Q: The target is a DUF5655 domain-containing protein from Cytophagales.

Target sequence: MTTVLDGFLNIIKEYTIIQDREDHKIRENKIKIIFSDSTILEATEIEIFSLKKRKYSYQWMDSNFQLLIRWDNALHHKHISSFPHHKHISDEKNIFDSHDISLKEVLEAISAKIKSQSAPPYST

Starting binder: MERPLNSVEVPADGSGSVFYEIRFIGREVVVRPTGKSPRASRRLIARLRRHGHDREADLLARARSPSDRVARLIRAARILEEVARQ

Predicted structure:
Amino acid sequence: MTTVLDGFLNIIKEYTIIQDREDHKIRENKIKIIFSDSTILEATEIEIFSLKKRKYSYQWMDSNFQLLIRWDNALHHKHISSFPHHKHISDEKNIFDSHDISLKEVLEAISAKIKSQSAPPYST
Amino acid sequence: MERPLNSVEVPADGSGSVFYEIRFIGREVVVRPTGKSPRASRRLIARLRRHGHDREADLLARARSPSDRVARLIRAARILEEVARQ
């Protein structure tokens, strides 16, 4: 899980390994990332080896813990065409289609947002 | 309990570089990537082997990426802490 962070260290202020557990049945990882813009990502991944299934939740928040985007595949939204994969934007009730997204792809999206905010203006 | 890991048997690179700050806070580990990723010393790897943790010693010795080295150093520290409690 943390190996993917090596491509994004320039935007990471710190990260916390909250859970790093593996037995013969599952691998469970949970991390919190504080970015250079003070936004926060909570990332949870559970791999169930016997079912070859991956459960994930990637929650991106502002510095006041207000939801920006959460990507997850919890089995709550069976009506969505991308089921079980979905995302919530700005509000728990704003649910949209999402693919089976990876943590790397989430970090790429966040990195692009952060870098666009820090780009120098064309004029003084 | 906070315990910095950045000085645990990490070989000097000769540049005077600052390494990652790693703190243990209860069961959680806070990492601030503020420089070079720490590397495992031969002494640390030998300690793991001496206590029968050859697989983890191999994984630590082979770790290439900064975050993988950090993860293996954290695992090594937890193993050796458990050994010390026995």

Every structure here is computed rather than measured, as is every gain, loss or neutral effect.

What do F24L and P33K do to the binder?

A: They are predicted to be tolerated, without benefit, so the start remains the running best. In binder strand 3, P33 rests against target L9. Lysine supplies the backbone NH that proline lacks, and K33 pairs with target K13's backbone. Binder Y20 also gains contact with target L9, while position 24 stays off the interface.

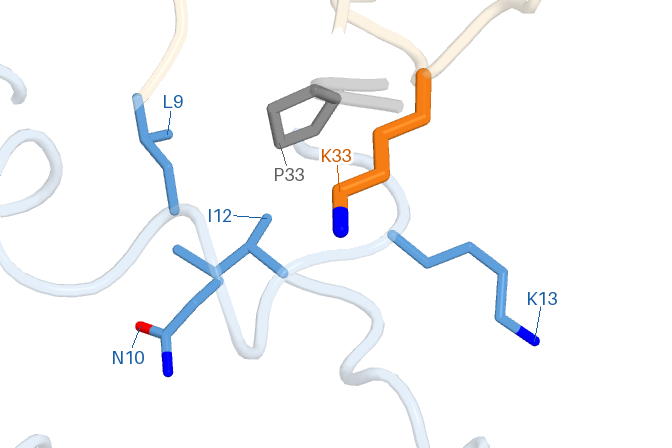
P33K beside target L9, N10, I12 and K13 (blue), with the old side chain (gray) overlaid on the pose of the new (orange). Each close-up shows one of several predicted models, with close polar atoms joined by dashes; some don't hold up in repeat predictions, and the text doesn't count them.

Q: What about P33K with P38R and S65R?

A: The calculation is again indifferent, and nothing is kept. Binder K33 hydrogen-bonds to the backbone of target L9 and K13, but loop residue 65 loses its hydrogen bond to target D6, so gain and loss may cancel. Binder position 38 makes no lasting contact.

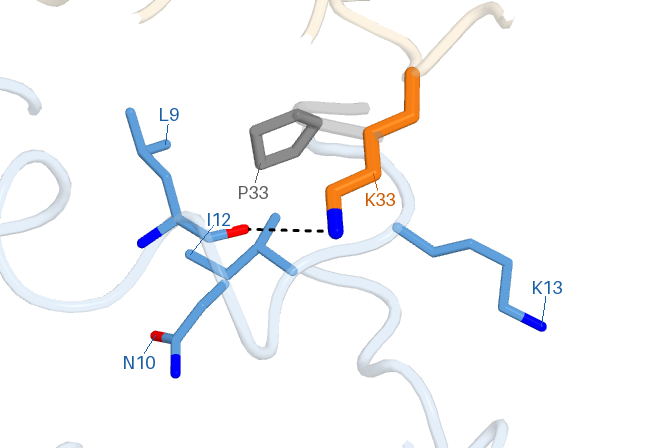
P33K near target L9, N10, I12 and K13, with the old binder overlaid.

Q: And V29I, R32K and I74T?

A: This design is far less likely to bind, by the model. Originally, binder V29 pairs with target I17's backbone, R32 lies against target E14, and I74 in helix 3 grazes target I17. The new complex cannot be placed reliably, leaving the cause unclear.

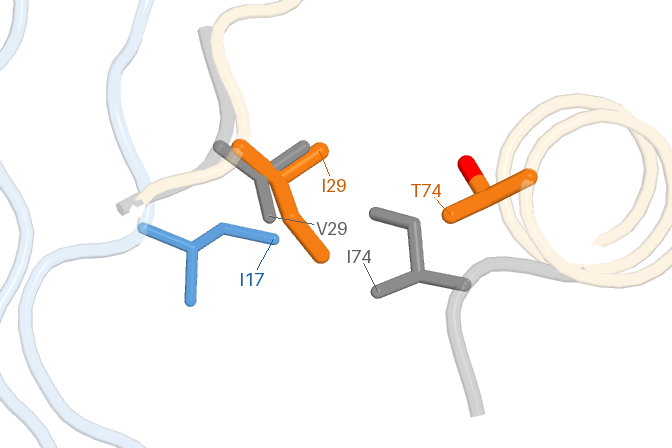
V29I and I74T beside target I17.

Q: How do S7V, R23Y and P33K fare?

A: They are predicted to boost binding, and this becomes the running best. Binder residue 33 trades contact with target L9 for backbone pairing and packing with target K13. Binder positions 7 and 23, in strands 1 and 2, stay off the interface. Since P33K also appears in two neutral designs, it cannot take sole credit.

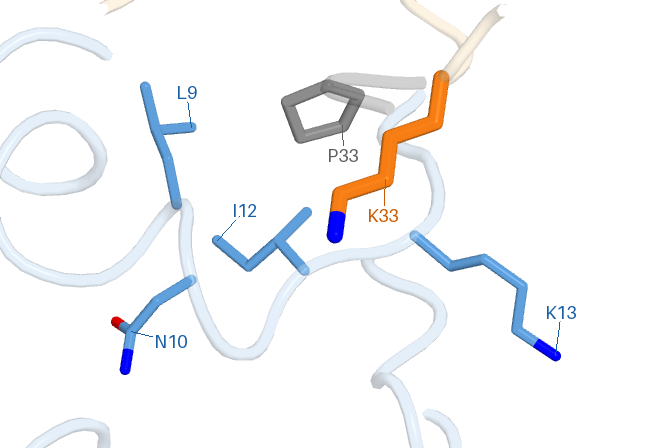
P33K against target L9, N10, I12 and K13, with the old binder superimposed.

Q: What does H53Y do on that background?

A: It is disfavored by the calculation and dropped. Neither side chain in this binder loop steadily touches the target, so contacts offer no explanation.

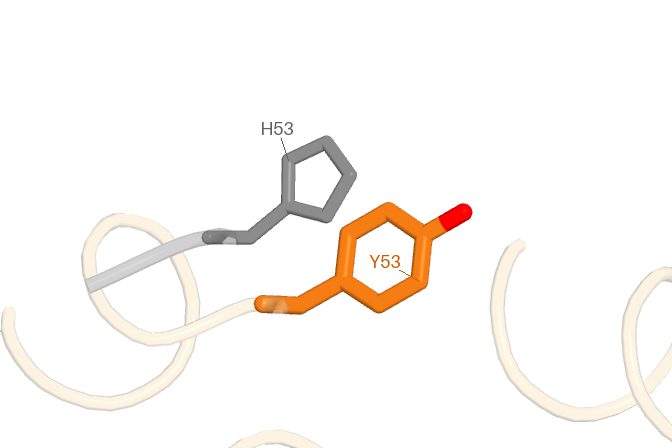
H53Y, with no target residue near enough to draw.

Q: What about R69A and A77M?

A: The pair is predicted to be advantageous and joins the running best. Both sit in helix 3 without engaging the target. Elsewhere, binder S65, S67 and V70 gain contacts with target D6, T2 and I17 respectively, while binder P66 leaves target D6. The helix may settle differently, though neither change is isolated.

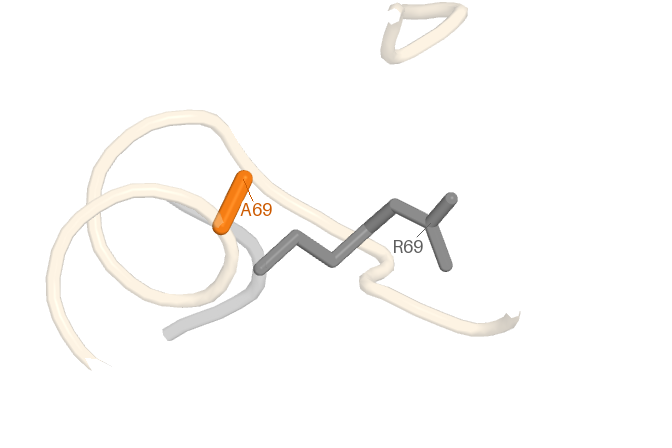
R69A, with no target residue within drawing range.

Q: And E28M with V31M?

A: They are predicted to diminish binding sharply. Binder residue 28 still meets target T16 and I18, and residue 31 still pairs with target Y15, but binder V70 loses target I17. Methionines on strand 3 may disturb the packing nearby.

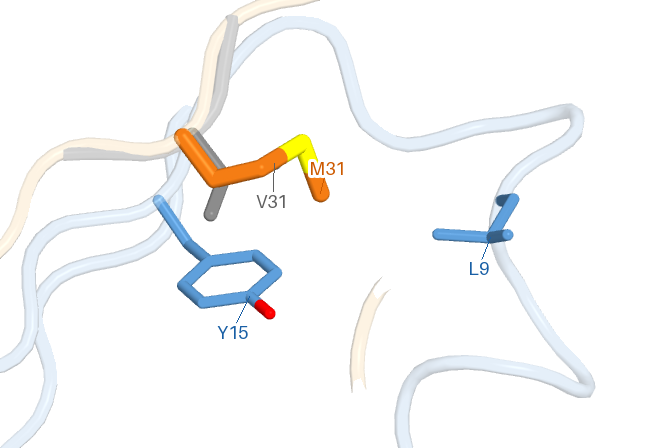
V31M beside target L9 and Y15.

Q: What happens with V70R alone?

A: The calculation strongly disfavors it. The arginine keeps valine's contact with target I17 and adds a salt bridge to target D20, but binder S67 loses its contact with target T2 and its backbone hydrogen bond to target D6. The longer side chain plausibly unseats the start of helix 3.

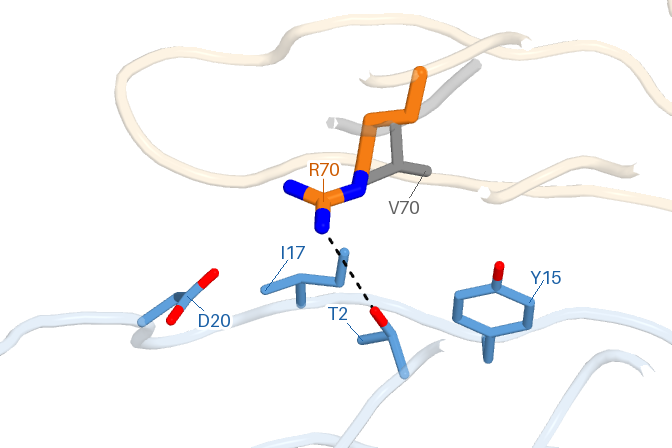
V70R among target T2, Y15, I17 and D20.

Q: How about E28L, V30E and S67A?

A: This design is less likely to bind, by the model. Binder L28 still covers target T16 and I18, but E30 puts a negative charge beside target E14, whose salt bridge to binder R32 disappears. Binder A67 also lacks the hydroxyl that bonds to target D6. Repulsion and lost polar contacts could both contribute.

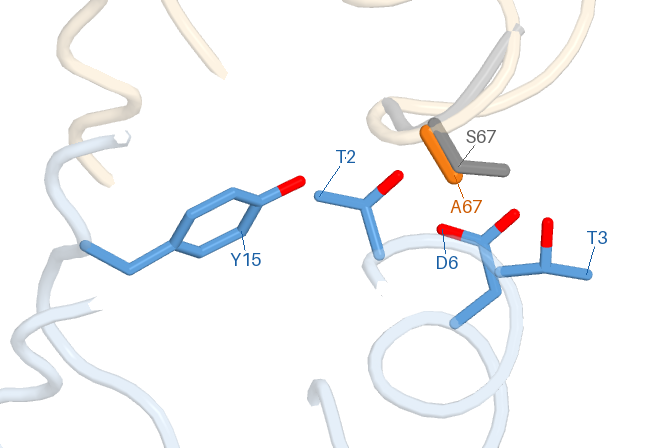
S67A near target T2, T3, D6 and Y15.

Q: And V31I?

A: It is predicted to be damaging. Isoleucine preserves valine's backbone pairing and packing with target Y15 and also reaches target I17. The contacts do not explain the decline, though space here may be tight.

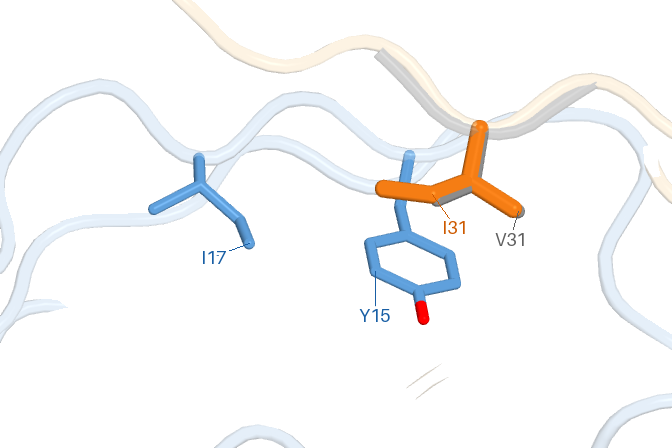
V31I beside target Y15 and I17.

Q: What do R32G and K33I do?

A: They are heavily disfavored by the calculation, which finds no dependable binding arrangement. In the running best, binder R32 forms a salt bridge with target E14 and K33 pairs with target K13. Glycine cannot make that bridge and tends to weaken strands, which may be part of the cause.

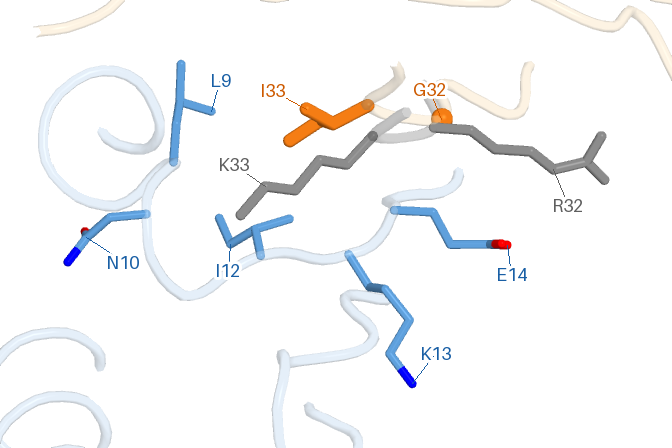
R32G and K33I with target L9, N10, I12, K13 and E14.

Q: What about Y20F?

A: It makes the design more likely to bind, by the model, and enters the running best. This strand 2 ring stays against target L9 but gives up its hydrogen bond to that residue's backbone. Binder K33 now bonds to the backbone of target L9, N10 and I12. Removing the hydroxyl probably lets the lysine's amino group reach those carbonyls.

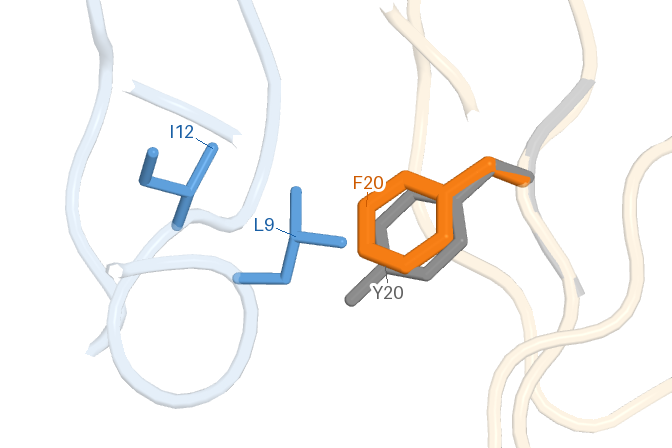
Y20F beside target L9 and I12.

Q: And V29W, V30F and R32W?

A: They are predicted to be severely damaging. Binder W29 retains target I17, while F30 keeps target T16 but loses E14. Binder W32 touches target E14 without the former salt bridge. Lost charge pairing or excess bulk on strand 3 could be responsible.

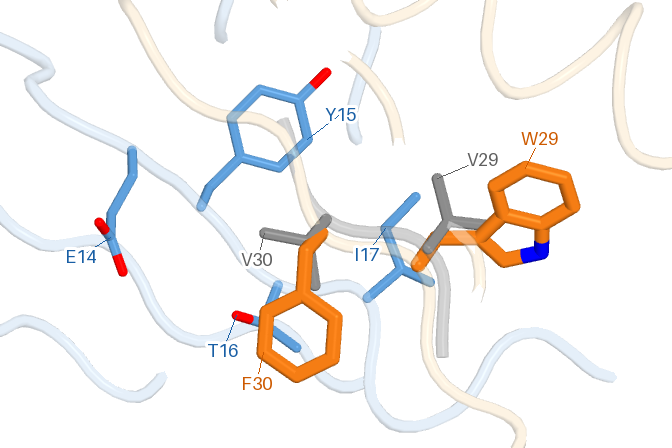
V29W and V30F along target E14, Y15, T16 and I17.

Q: How do F20H, R32K and K33R compare?

A: They are predicted to diminish binding greatly. Binder H20 only brushes target L9, where phenylalanine packs, and K32 meets target E14 with no salt bridge. Binder R33 loses lysine's hydrogen bond to target I12. Preserving charge apparently does not preserve geometry, although the polar histidine may also matter.

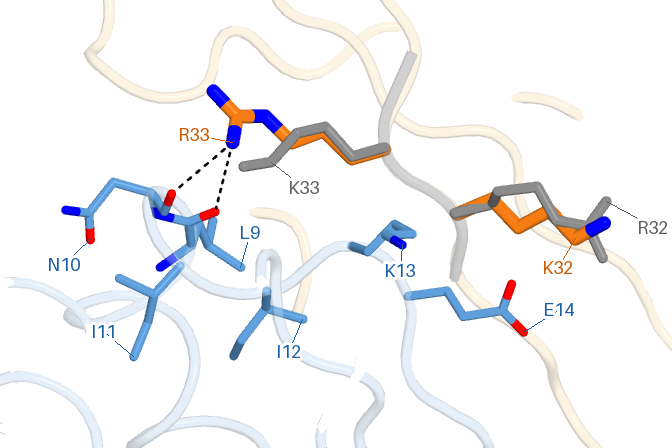
R32K and K33R beside target L9 through E14.

Q: What about K33M and S67M?

A: The design is much less likely to bind, by the model. Both methionines pack more widely, with binder M67 adding target T3, L5, L9 and Y15. However, the side-chain hydrogen bonds to target D6 and the backbone of target L9, N10 and I12 vanish, and binder V10 and F20 lose target L9. Nonpolar contact seems a poor substitute here.

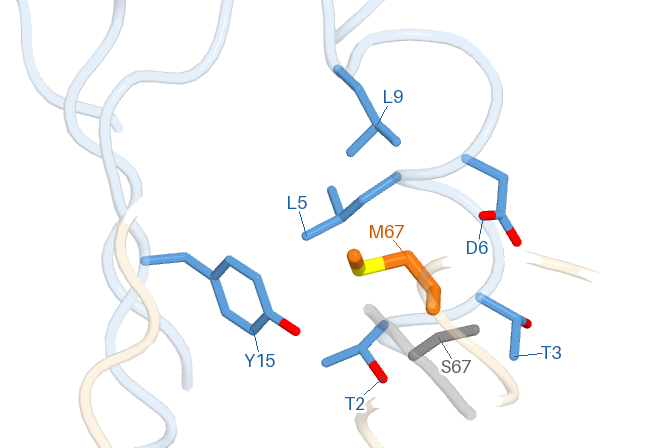
S67M among target T2, T3, L5, D6, L9 and Y15.

Q: And F20Y, E21D and Y23W?

A: The calculation disfavors these strand 2 changes by a wide margin. Binder Y20 still touches target L9, but binder K33 loses its bonds to target N10 and I12, consistent with the hydroxyl interfering. Binder positions 21 and 23 remain off the interface, though they could affect folding.

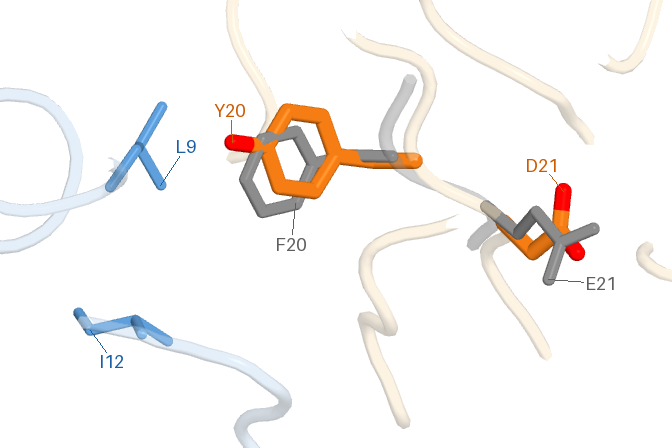
F20Y and E21D with target L9 and I12.

Q: What comes of V10A, E28Y and P66M?

A: They are predicted to be very damaging. Shortening binder V10 in strand 1 nearly removes its contact with target L9. Binder Y28 keeps target T16 and I18, and M66 keeps target L9, but binder S67 loses target T2. Looser packing on the target's helix is one possible cause.

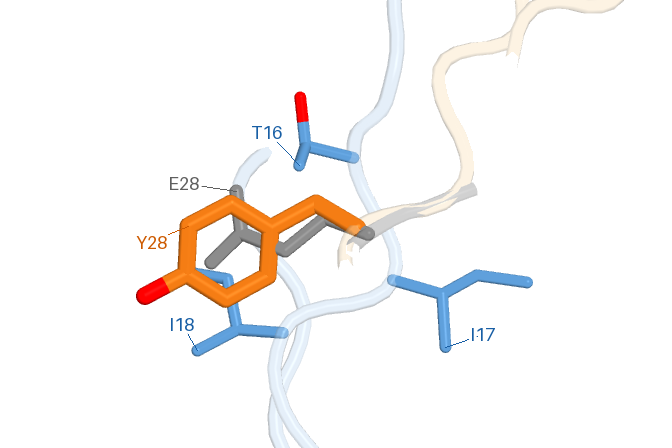
E28Y beside target T16, I17 and I18.

Q: And R32W, K33Q and S65K?

A: Binding is far less likely, by the model, and no trustworthy complex emerges. The changes replace the side chains that bond to target E14, the target backbone around N10, and target D6. Losing those interactions may explain it, but their shares cannot be separated.

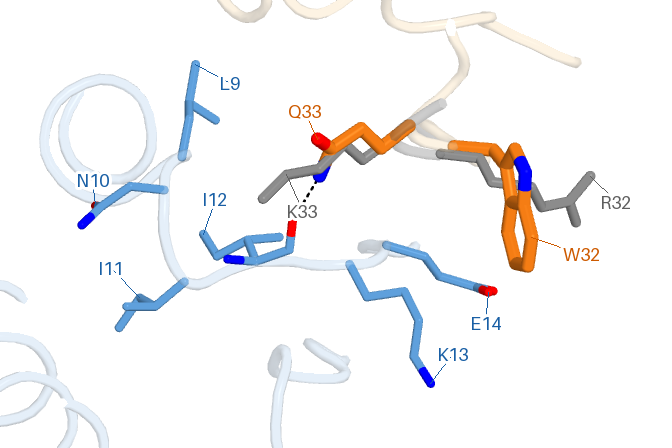
R32W and K33Q with target L9 through E14.

Q: Which design is best overall?

A: The one carrying S7V, Y20F, R23Y, P33K, R69A and A77M. It is strongly favored over the start by the calculation, with a confidently predicted interface.

Its sequence: MERPLNVVEVPADGSGSVFFEIYFIGREVVVRKTGKSPRASRRLIARLRRHGHDREADLLARARSPSDAVARLIRAMRILEEVARQ

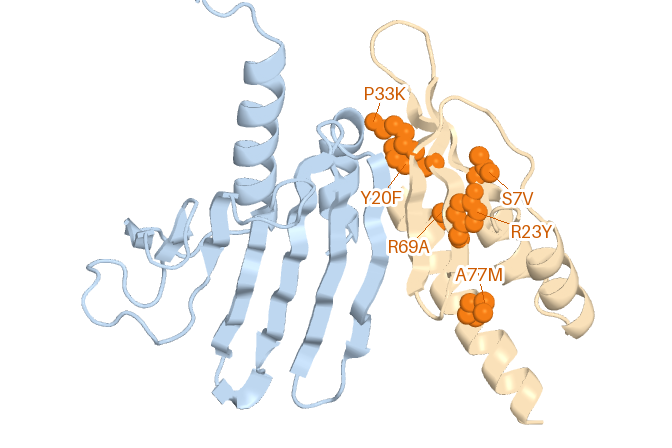
The whole final complex, with the target pale blue, the binder pale orange and side chains that differ from the start as orange spheres.

Q: What does this target want from a binder?

A: The predictions favor a strand whose residues 29, 31 and 33 pair with the backbone of target I17, Y15 and K13. They prefer compact valines at binder positions 29 to 31, arginine at 32 for target E14, and lysine at 33 for the carbonyls of target L9, N10 and I12. Binder E28 lies over target T16 and I18.

They also favor nonpolar binder V10, F20 and P66 around target L9, serines at 65 and 67 for target D6, and a small hydrophobic residue at 70 against target I17. Of these preferences, only those at 20, 31 and 70 rest on single changes.

The predictions argue against a hydroxyl on the binder's ring at 20, bulk at 29 to 31, negative charge near target E14, arginine at 70, and trading polar anchors for hydrophobic packing.